# Tuning a nanobody against a GNAT family acetyltransferase

The target was a GNAT family acetyltransferase from Actinomycetaceae: MAIKIVNEASKVVVDGMNRLLPQLSSSATSMSEEDVARFLEQPSTTLFVYTPDDDPDNILGMLTLVVFEIPTGIRAWVEDVVVAEETRGQGAGRQLVDASVEYAHKIGAKTVDLTSRPTREAANRLYRRTGFEQRETNVYRYNC

The starting nanobody, numbered sequentially along its chain, was: EVQLVESGGGLVQAGGSLRLSCVASGINIGNRIMAWYRQPPGNERDWVATILHGAQSYADSVKGRFTVSRDNAKNTLYLQMNSLEPEDTATYYCWDAKYDIWGQGTLVTVSS

Modelled complex:
């Protein structure tokens, strides 16, 4: 199994993302190749994908890492982690998370953050095993 | 084909200055996340500095002495190194984060 950073839109990438997006949100709409290209061109976002070694066109998982600067340093956030249902339990999530953390470290980010619902027990076990610690802090949302 | 080529290394006395250059071809460095690393003799590559859009971050060992910058018109990343110390002796590498590509490196030797 291989983790790759995707830098260019292609039919393979667009199709793979569109297969996975519904698992993230029931209201997700398909992305066009133009939408994917615009997403990938953002300097602050990095798309990681999980593919079989013998079928690199078969995207079975993805993770978006958001990297940005603030006065206190470079910050990184994991967003939109999803693994194809047929591939779950095979370590794809761990490999995606490990690759994103390694990348964040290589760019000099001081921390990598994420949020996860308390009811996502398997995901929360994964995050703890990969070295994340639960913070004692509040997360607030403003609906616009 | 994406290529990064470092230059500007050399021998310098402690307390001196050097400016390293990393010329990119095959990509526009624009606002890309890029970094400088260094590999002291017999050691692993250590992170030195990252430029992200217009902001910079530095390893503690070089803060206040080194400055990373870029010139988009020349498609070139720079590392200005001031107040050099013998411990700064290393091969310096330019790195593009999203493509995960490295230059060949340029040697900096700081004599006491």
């Amino acid at each position: 199994m291989a983790i790759k950073i995707v830098n260019e839109a292609s039919k393979v990438v667009v199709d793979g993302m569109n297969r996975l997006l519904p698992q993230l949100s029931s209201s997700a709409t398909s992305m066009s190749e133009e939408d994917v290209a615009r997403f990938l061109e953002q300097p602050s976002t990095t798309l990681f994908v999980y593919t079989p070694d013998d079928d690199p066109d078969n995207i079975l998982g993805m993770l978006t890492l958001v990297v940005f600067e603030i006065p206190t340093g470079i910050r990184a956030w994991v967003e939109d982690v999803v693994v194809a249902e047929e591939t779950r339990g095979q370590g794809a999530g761990r490999q995606l998370v490990d690759a994103s953390v390694e990348y964040a470290h290589k760019i000099g980010a001081k921390t990598v953050d994420l949020t996860s619902r308390p009811t996502r027990e398997a995901a929360n076990r994964l995050y703890r095993r990969t070295g994340f610690e639960q913070r004692e802090t509040n997360v607030y949302r403003y609906n616009c | 084909e994406v290529q990064l080529v470092e230059s500007g290394g050399g021998l310098v006395q402690a307390g001196g200055s050097l400016r390293l250059s990393c010329v990119a071809s095959g990509i526009n460095i624009g606002n890309r996340i890029m970094a400088w690393y260094r590999q002291p003799p017999g050691n692993e590559r250590d992170w030195v500095a990252t430029i992200l859009h217009g902001a910079q971050s530095y390893a503690d060992s070089v803060k206040g002495r080194f400055t990373v910058s870029r010139d988009n018109a020349k498609n070139t990343l720079y590392l200005q190194m001031n107040s050099l110390e013998p411990e700064d002796t290393a091969t310096y590498y330019c790195w593009d984060a999203k493509y995960d590509i490295w230059g060949q490196g340029t040697l900096v030797t700081v004599s006491s």

All structures and effects on binding described here came from computational prediction, not from measurement in a laboratory.

## The CDR3 and CDR2 contacts

The first variant, S57N+K98R+Y99R+D100F, was expected to be a far weaker binder than the starting design, which remained the reference. In the original CDR3, Lys98 hydrogen-bonded to the backbone of target Leu40, Gln42 and Thr45, Tyr99 lay against target Asn7, and Asp100 formed a salt bridge with target Lys106. In CDR2, Ser57 touched target Ile74. The mutant could not be placed reliably, but phenylalanine cannot form a salt bridge, and arginine may have fitted poorly where lysine's compact ammonium group sat.

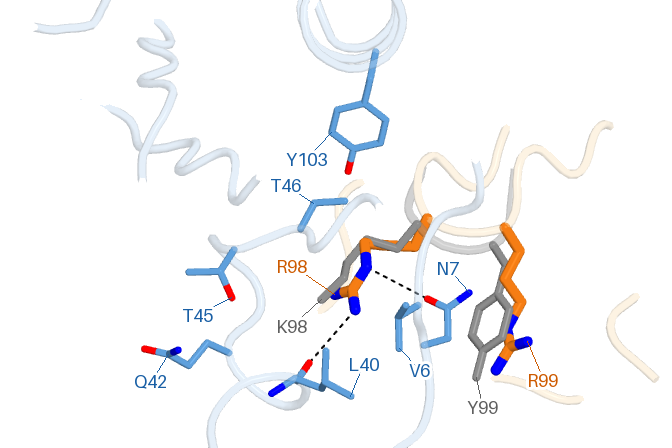
K98R and Y99R near target Asn7, Leu40, Gln42 and Thr45, with old side chains in gray, new ones in orange and target residues in blue. Here and below, any dashes link polar atoms that lie close in one sampled model; only those that persist from model to model count as bonds in the text.

L52S+A55S+S57R+Y99S was also predicted to bind much more weakly. In the reference, CDR2 covered a target strand, with Leu52 across target Val67, Phe68 and Glu69, and Ala55 against that same glutamate. No dependable complex emerged for the variant. Serine at binder position 52 would offer little to that partly hydrophobic surface, although the other mutations could have mattered as much.

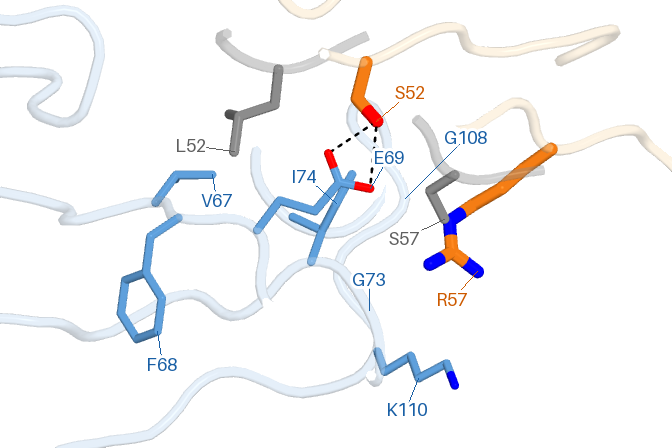
L52S and S57R with target Val67, Phe68, Glu69 and Ile74.

With N31V+S57Q+W95I+Y99H, the expectation was again a far weaker binder. Asn31 in CDR1 had rested on target Pro43, and Trp95 in CDR3 on Lys106 and Ile107 of a target helix. The new contacts were uncertain. Isoleucine is hydrophobic but lacks the broad face of an indole, so poorer coverage of the helix was one plausible cause.

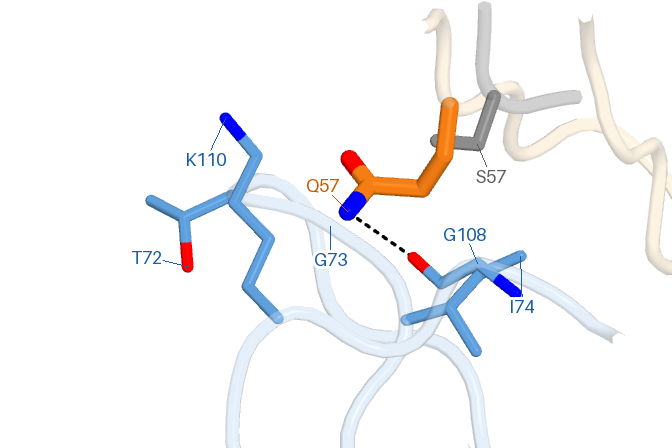
S57Q beside target Gly73, Ile74 and Gly108.

## Around target Val67 and Ile107

I33P+Y99L was expected to bind about as well as the reference and was not carried forward. In CDR1, Ile33 had touched target Val67 and Ile107, whereas proline reached only Ile107. Binder Leu99 kept the tyrosine's contact with target Asn7, suggesting that an aromatic ring was unnecessary there. Elsewhere, binder Lys98 gained a contact with target Pro43 and binder Leu52 lost one with target Glu69, so small changes may have balanced out.

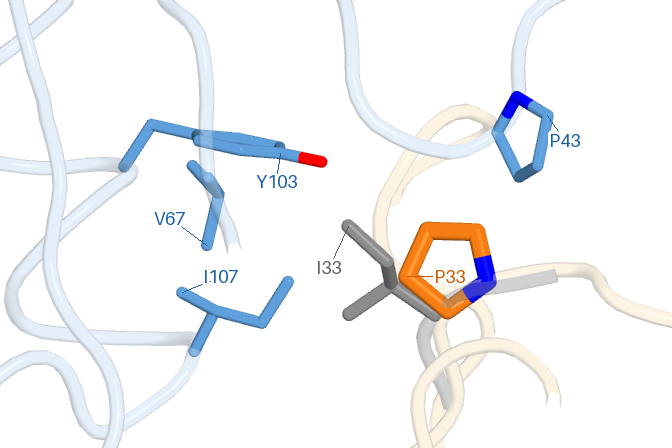
I33P with target Pro43, Val67, Tyr103 and Ile107.

The pair L52W+W95S gave what was expected to be a much weaker binder. It put a bulky ring where binder Leu52 had met the target strand at Val67, and removed the ring that had covered target Lys106 and Ile107. Crowding at one site and a cavity at the other were both reasonable explanations, but there was no trustworthy structure to check them against.

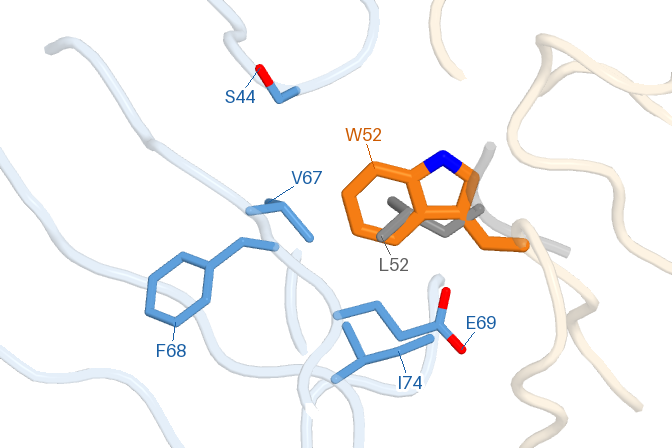
L52W near target Val67, Phe68, Glu69 and Ile74.

For I33N+D100F, predicted binding fell sharply, and the nanobody's position was left unresolved. Binder residue 33 became polar where it had lain against the hydrophobic target residues Val67 and Ile107, while residue 100 became hydrophobic where it had paired with target Lys106. Either mismatch might have been enough.

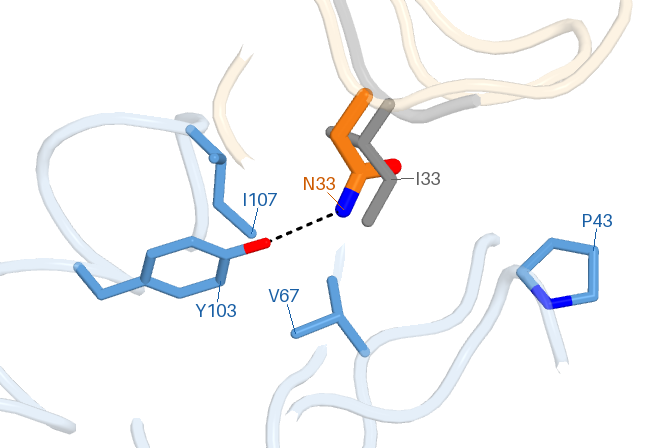
I33N with target Val67, Tyr103 and Ile107.

## The rim at target Pro43, Glu69 and Asn7

N31R+H53K+A55D+Y99M was expected to be a far weaker binder. Binder Asn31 and His53 had both leaned on Pro43 in a target loop, and both became long, positively charged residues. Aspartate at binder position 55 introduced a negative charge where alanine had touched target Glu69. Repulsion there seemed plausible, though the model offered no reliable arrangement to confirm it.

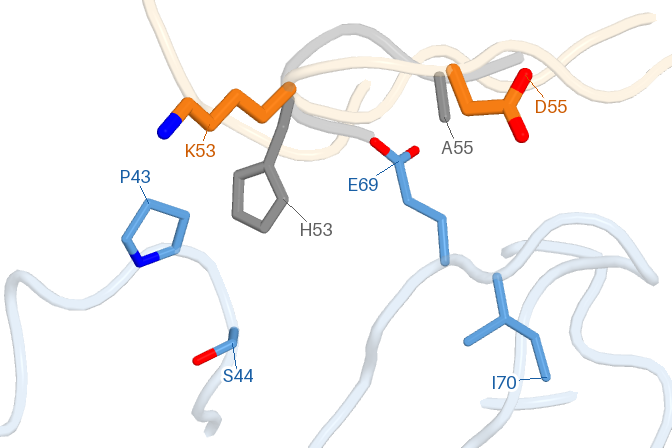
A55D and H53K near target Pro43, Ser44 and Glu69.

A much weaker binder was likewise predicted for Y99V+D100Q, with no convincing placement on the target. Glutamine is polar but neutral, so it could not reproduce the salt bridge from binder Asp100 to target Lys106. Since binder position 99 had accepted leucine, the lost charge was the likelier cause, although the shorter, branched valine might also have met target Asn7 poorly.

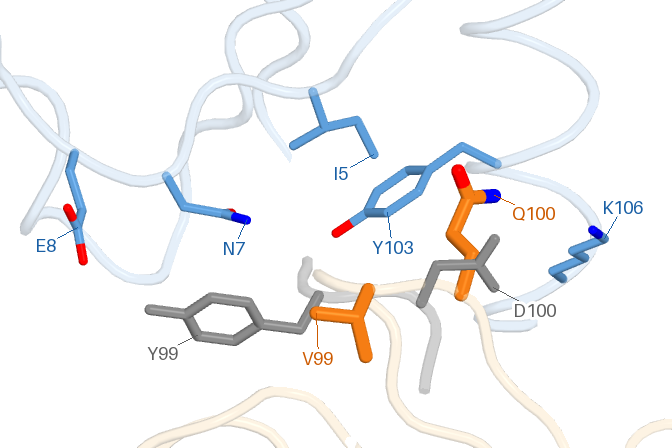
D100Q and Y99V with target Ile5, Asn7, Tyr103 and Lys106.

H53N+S57T, both in CDR2, was expected to be a stronger binder and became the reference. Binder Asn53 only grazed target Pro43 and Ser44, where histidine had sat against the proline, and binder Thr57 retained the contact with target Ile74. Threonine's extra methyl group may have suited that hydrophobic neighbour. Still, the contacts did not clearly explain the gain, especially as binder Leu52 lost touch with target Phe68 and Glu69.

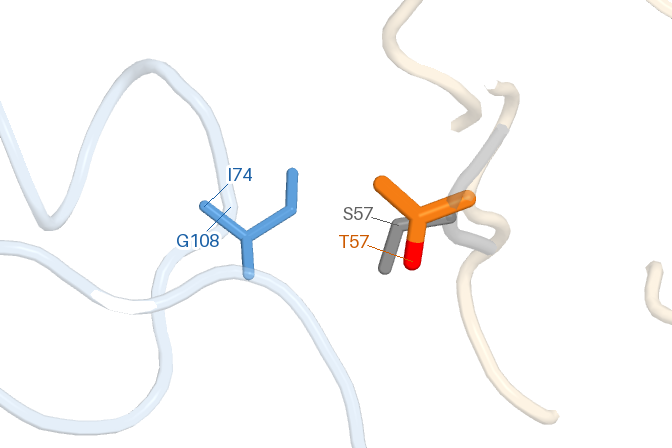
S57T beside target Ile74 and Gly108.

Built on that design, I29L+A55T+Q56T+Y99L was predicted to bind more strongly still, and all four mutations were kept. Residue 29 in CDR1 had no consistent contact before or after. In CDR2, Thr55 lay against target Glu69 as alanine had, and residue 56 continued only to brush it. Binder Leu99 touched target Asn7 more lightly than tyrosine had. The new contacts appeared elsewhere, between framework Trp47 and target Ile107 and between binder Lys98 and target Thr46, which suggested a subtle resettling that no single mutation could be credited with.

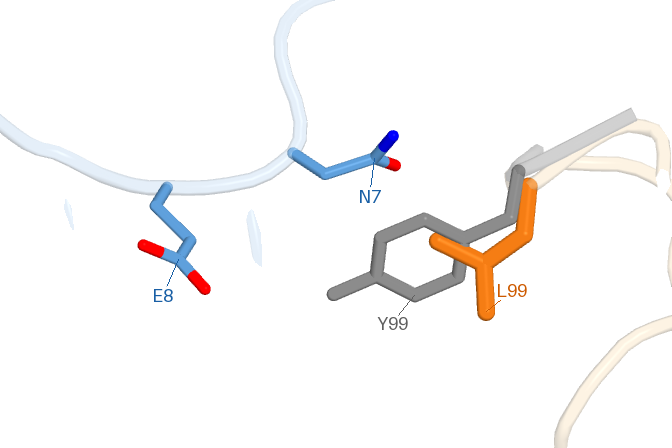
Y99L next to target Asn7 and Glu8.

## CDR1 and the target loop around Ser44

N53K+K98P was expected to be a far weaker binder than this reference. Binder Asn53 had no stable partner at this stage, but Lys98 hydrogen-bonded to the backbone of target Leu40, Gln42 and Thr45, and used its own backbone to bond with target Asn7. Proline has neither an ammonium group nor a backbone NH. Loss of that network was the natural reading, although the variant's binding mode was undetermined and N53K may have contributed.

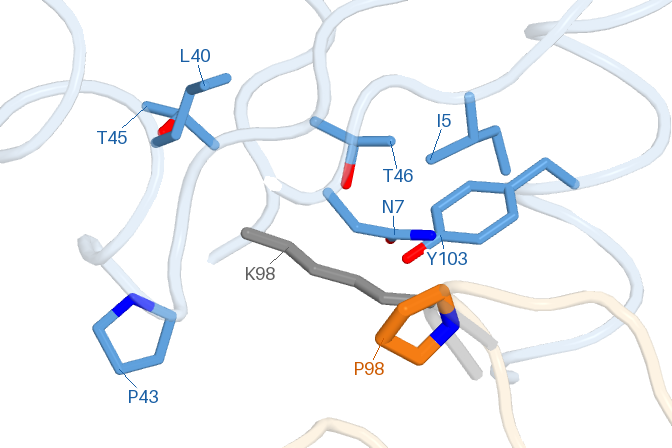
K98P among target Asn7, Leu40, Pro43, Thr45 and Thr46.

The CDR1 pair G30S+M34I yielded a stronger expected binder, which took over as the reference. Neither position engaged the target steadily, before or after. Binder Asn53, however, gained a hydrogen bond to target Ser44, while framework Tyr37 lost its packing against target Lys106 and binder Lys98 lost its bond to target Leu40. The mutations may have acted indirectly by adjusting the loops, but this mixed exchange did not by itself account for the improvement.

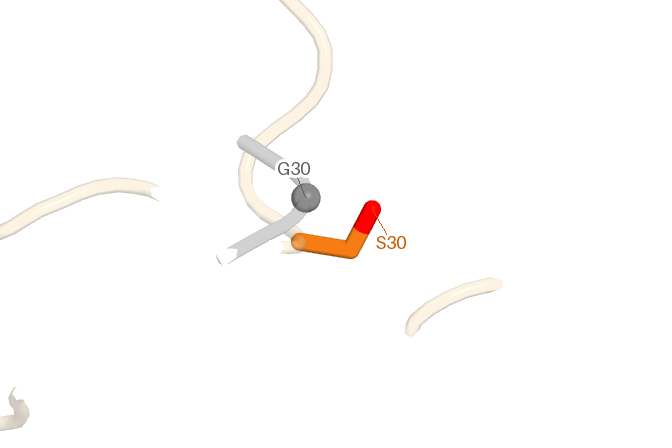
G30S on the nanobody, with no target residue close enough to be drawn.

Next came N31D+N53K, expected to be a much weaker binder. Binder Asp31 still rested on target Pro43, but Lys53 gave up the hydrogen bond to target Ser44 and only skimmed target Glu69, forming no salt bridge. Binder Lys98 regained its bond to target Leu40 and lost contact with target Thr46. The missing Ser44 bond may have mattered, though earlier references had managed without it, so the cost of bringing new charges to the interface was another candidate.

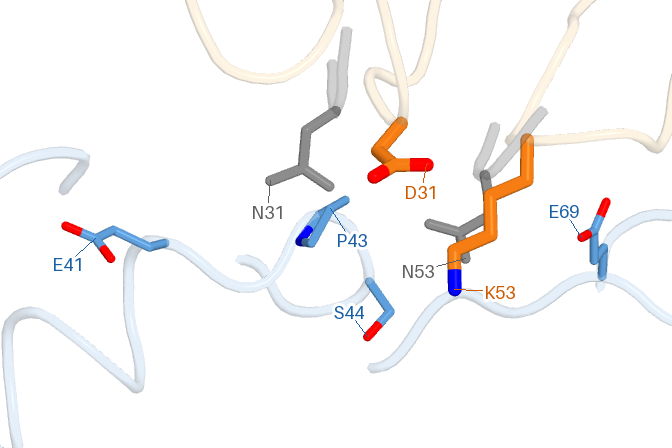
N31D and N53K with target Glu41, Pro43, Ser44 and Glu69.

## The end of the target helix

T50I+K98H was predicted to bind far more weakly. In CDR2, Thr50 had both nestled against target Ile74 and Ile107 and hydrogen-bonded to the backbone of the latter. Isoleucine keeps the branched shape but lacks the hydroxyl, and histidine at binder position 98 would probably fall short of the backbone of target Gln42 and Thr45. Without a credible complex, both explanations remained inferences.

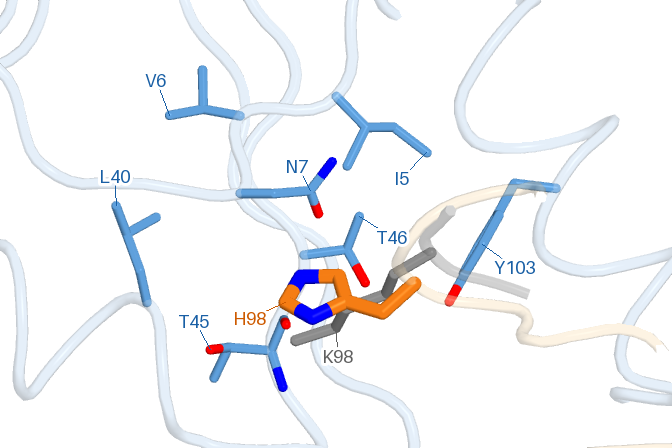
K98H among target Asn7, Leu40, Thr45 and Thr46.

T50S+L52Y+W95F+D100Q was expected to be a much weaker binder too, and here the nanobody shifted on the target. Its Ser50 bonded to the backbone of target Lys106 instead of Ile107, and its Tyr52 lay on target Val67 and Ile74, leaving Phe68 and Glu69. Binder Phe95 made no lasting contact, and Gln100 touched target Ile5 in place of the salt bridge. Framework Tyr37 lost its backbone bond to target Lys106, while binder Asn53 switched from target Ser44 to Glu69. Together, these fairly conservative mutations apparently put the interface out of register.

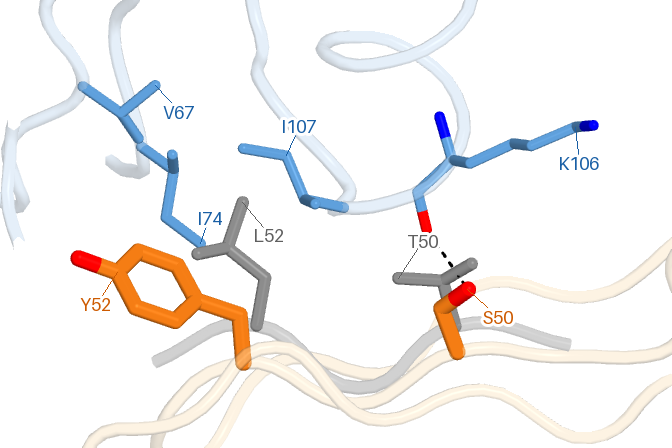
L52Y and T50S near target Val67, Ile74, Lys106 and Ile107, with the old binder laid onto the new pose.

For W95F+A97Y, the prediction was a far weaker binder with no well-defined position on the target. In CDR3, Trp95 had covered target Lys106 and Ile107, and the small Ala97 had sat against target Tyr103. Phenylalanine would cover less of the helix, and tyrosine may have been too large for the space that alanine occupied.

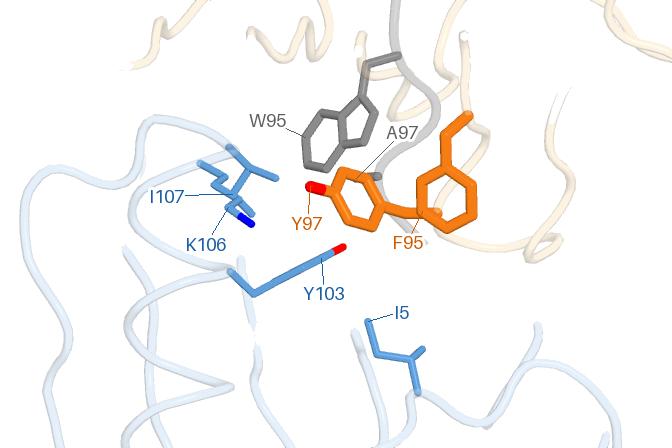
A97Y and W95F with target Ile5, Tyr103, Lys106 and Ile107.

## The interface as a whole

The best design carried I29L+G30S+M34I+H53N+A55T+Q56T+S57T+Y99L and was expected to be a far stronger binder than the starting nanobody, with a confidently modelled interface.

Its sequence was: EVQLVESGGGLVQAGGSLRLSCVASGINLSNRIIAWYRQPPGNERDWVATILNGTTTYADSVKGRFTVSRDNAKNTLYLQMNSLEPEDTATYYCWDAKLDIWGQGTLVTVSS

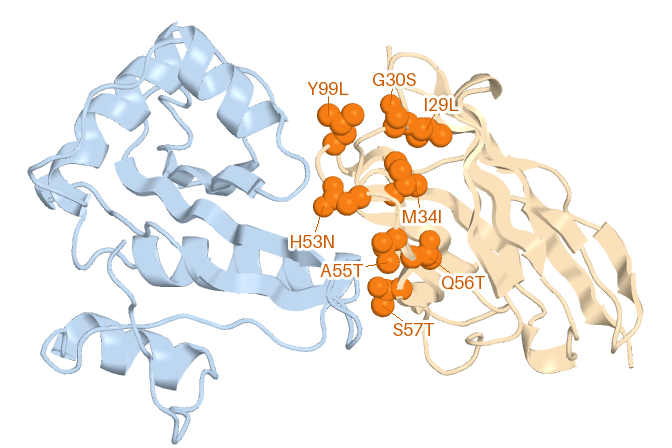
The final complex, with the target in pale blue, the binder in pale orange and the side chains that differ from the start as orange spheres.

The predictions favored a binder that held the end of the target helix closely: a broad aromatic Trp95 over target Lys106 and Ile107, an acidic Asp100 paired with that lysine, and a small Ala97 against target Tyr103. Binder Thr50 and Tyr37 supplied hydrogen bonds to the helix backbone, with Ile33 and Trp47 packing nearby. The predictions also favored a long, flexible Lys98 reaching the backbone of target Gln42 and Thr45, and a medium-sized hydrophobic Leu52 on the target strand from Val67 to Glu69.

Predicted gains came around this core, in variants with neutral, modestly sized side chains: binder Asn53 by target Ser44, binder Thr55 and Thr57 by target Glu69 and Ile74, binder Leu99 by target Asn7, and CDR1 changes away from direct contact.

On this evidence, the things to avoid were new charges at binder positions 31, 53, 55 and 57, and replacement of binder Thr50, Leu52, Trp95, Lys98 or Asp100. Every variant that did either was expected to be a far weaker binder, although no mutation was tested alone.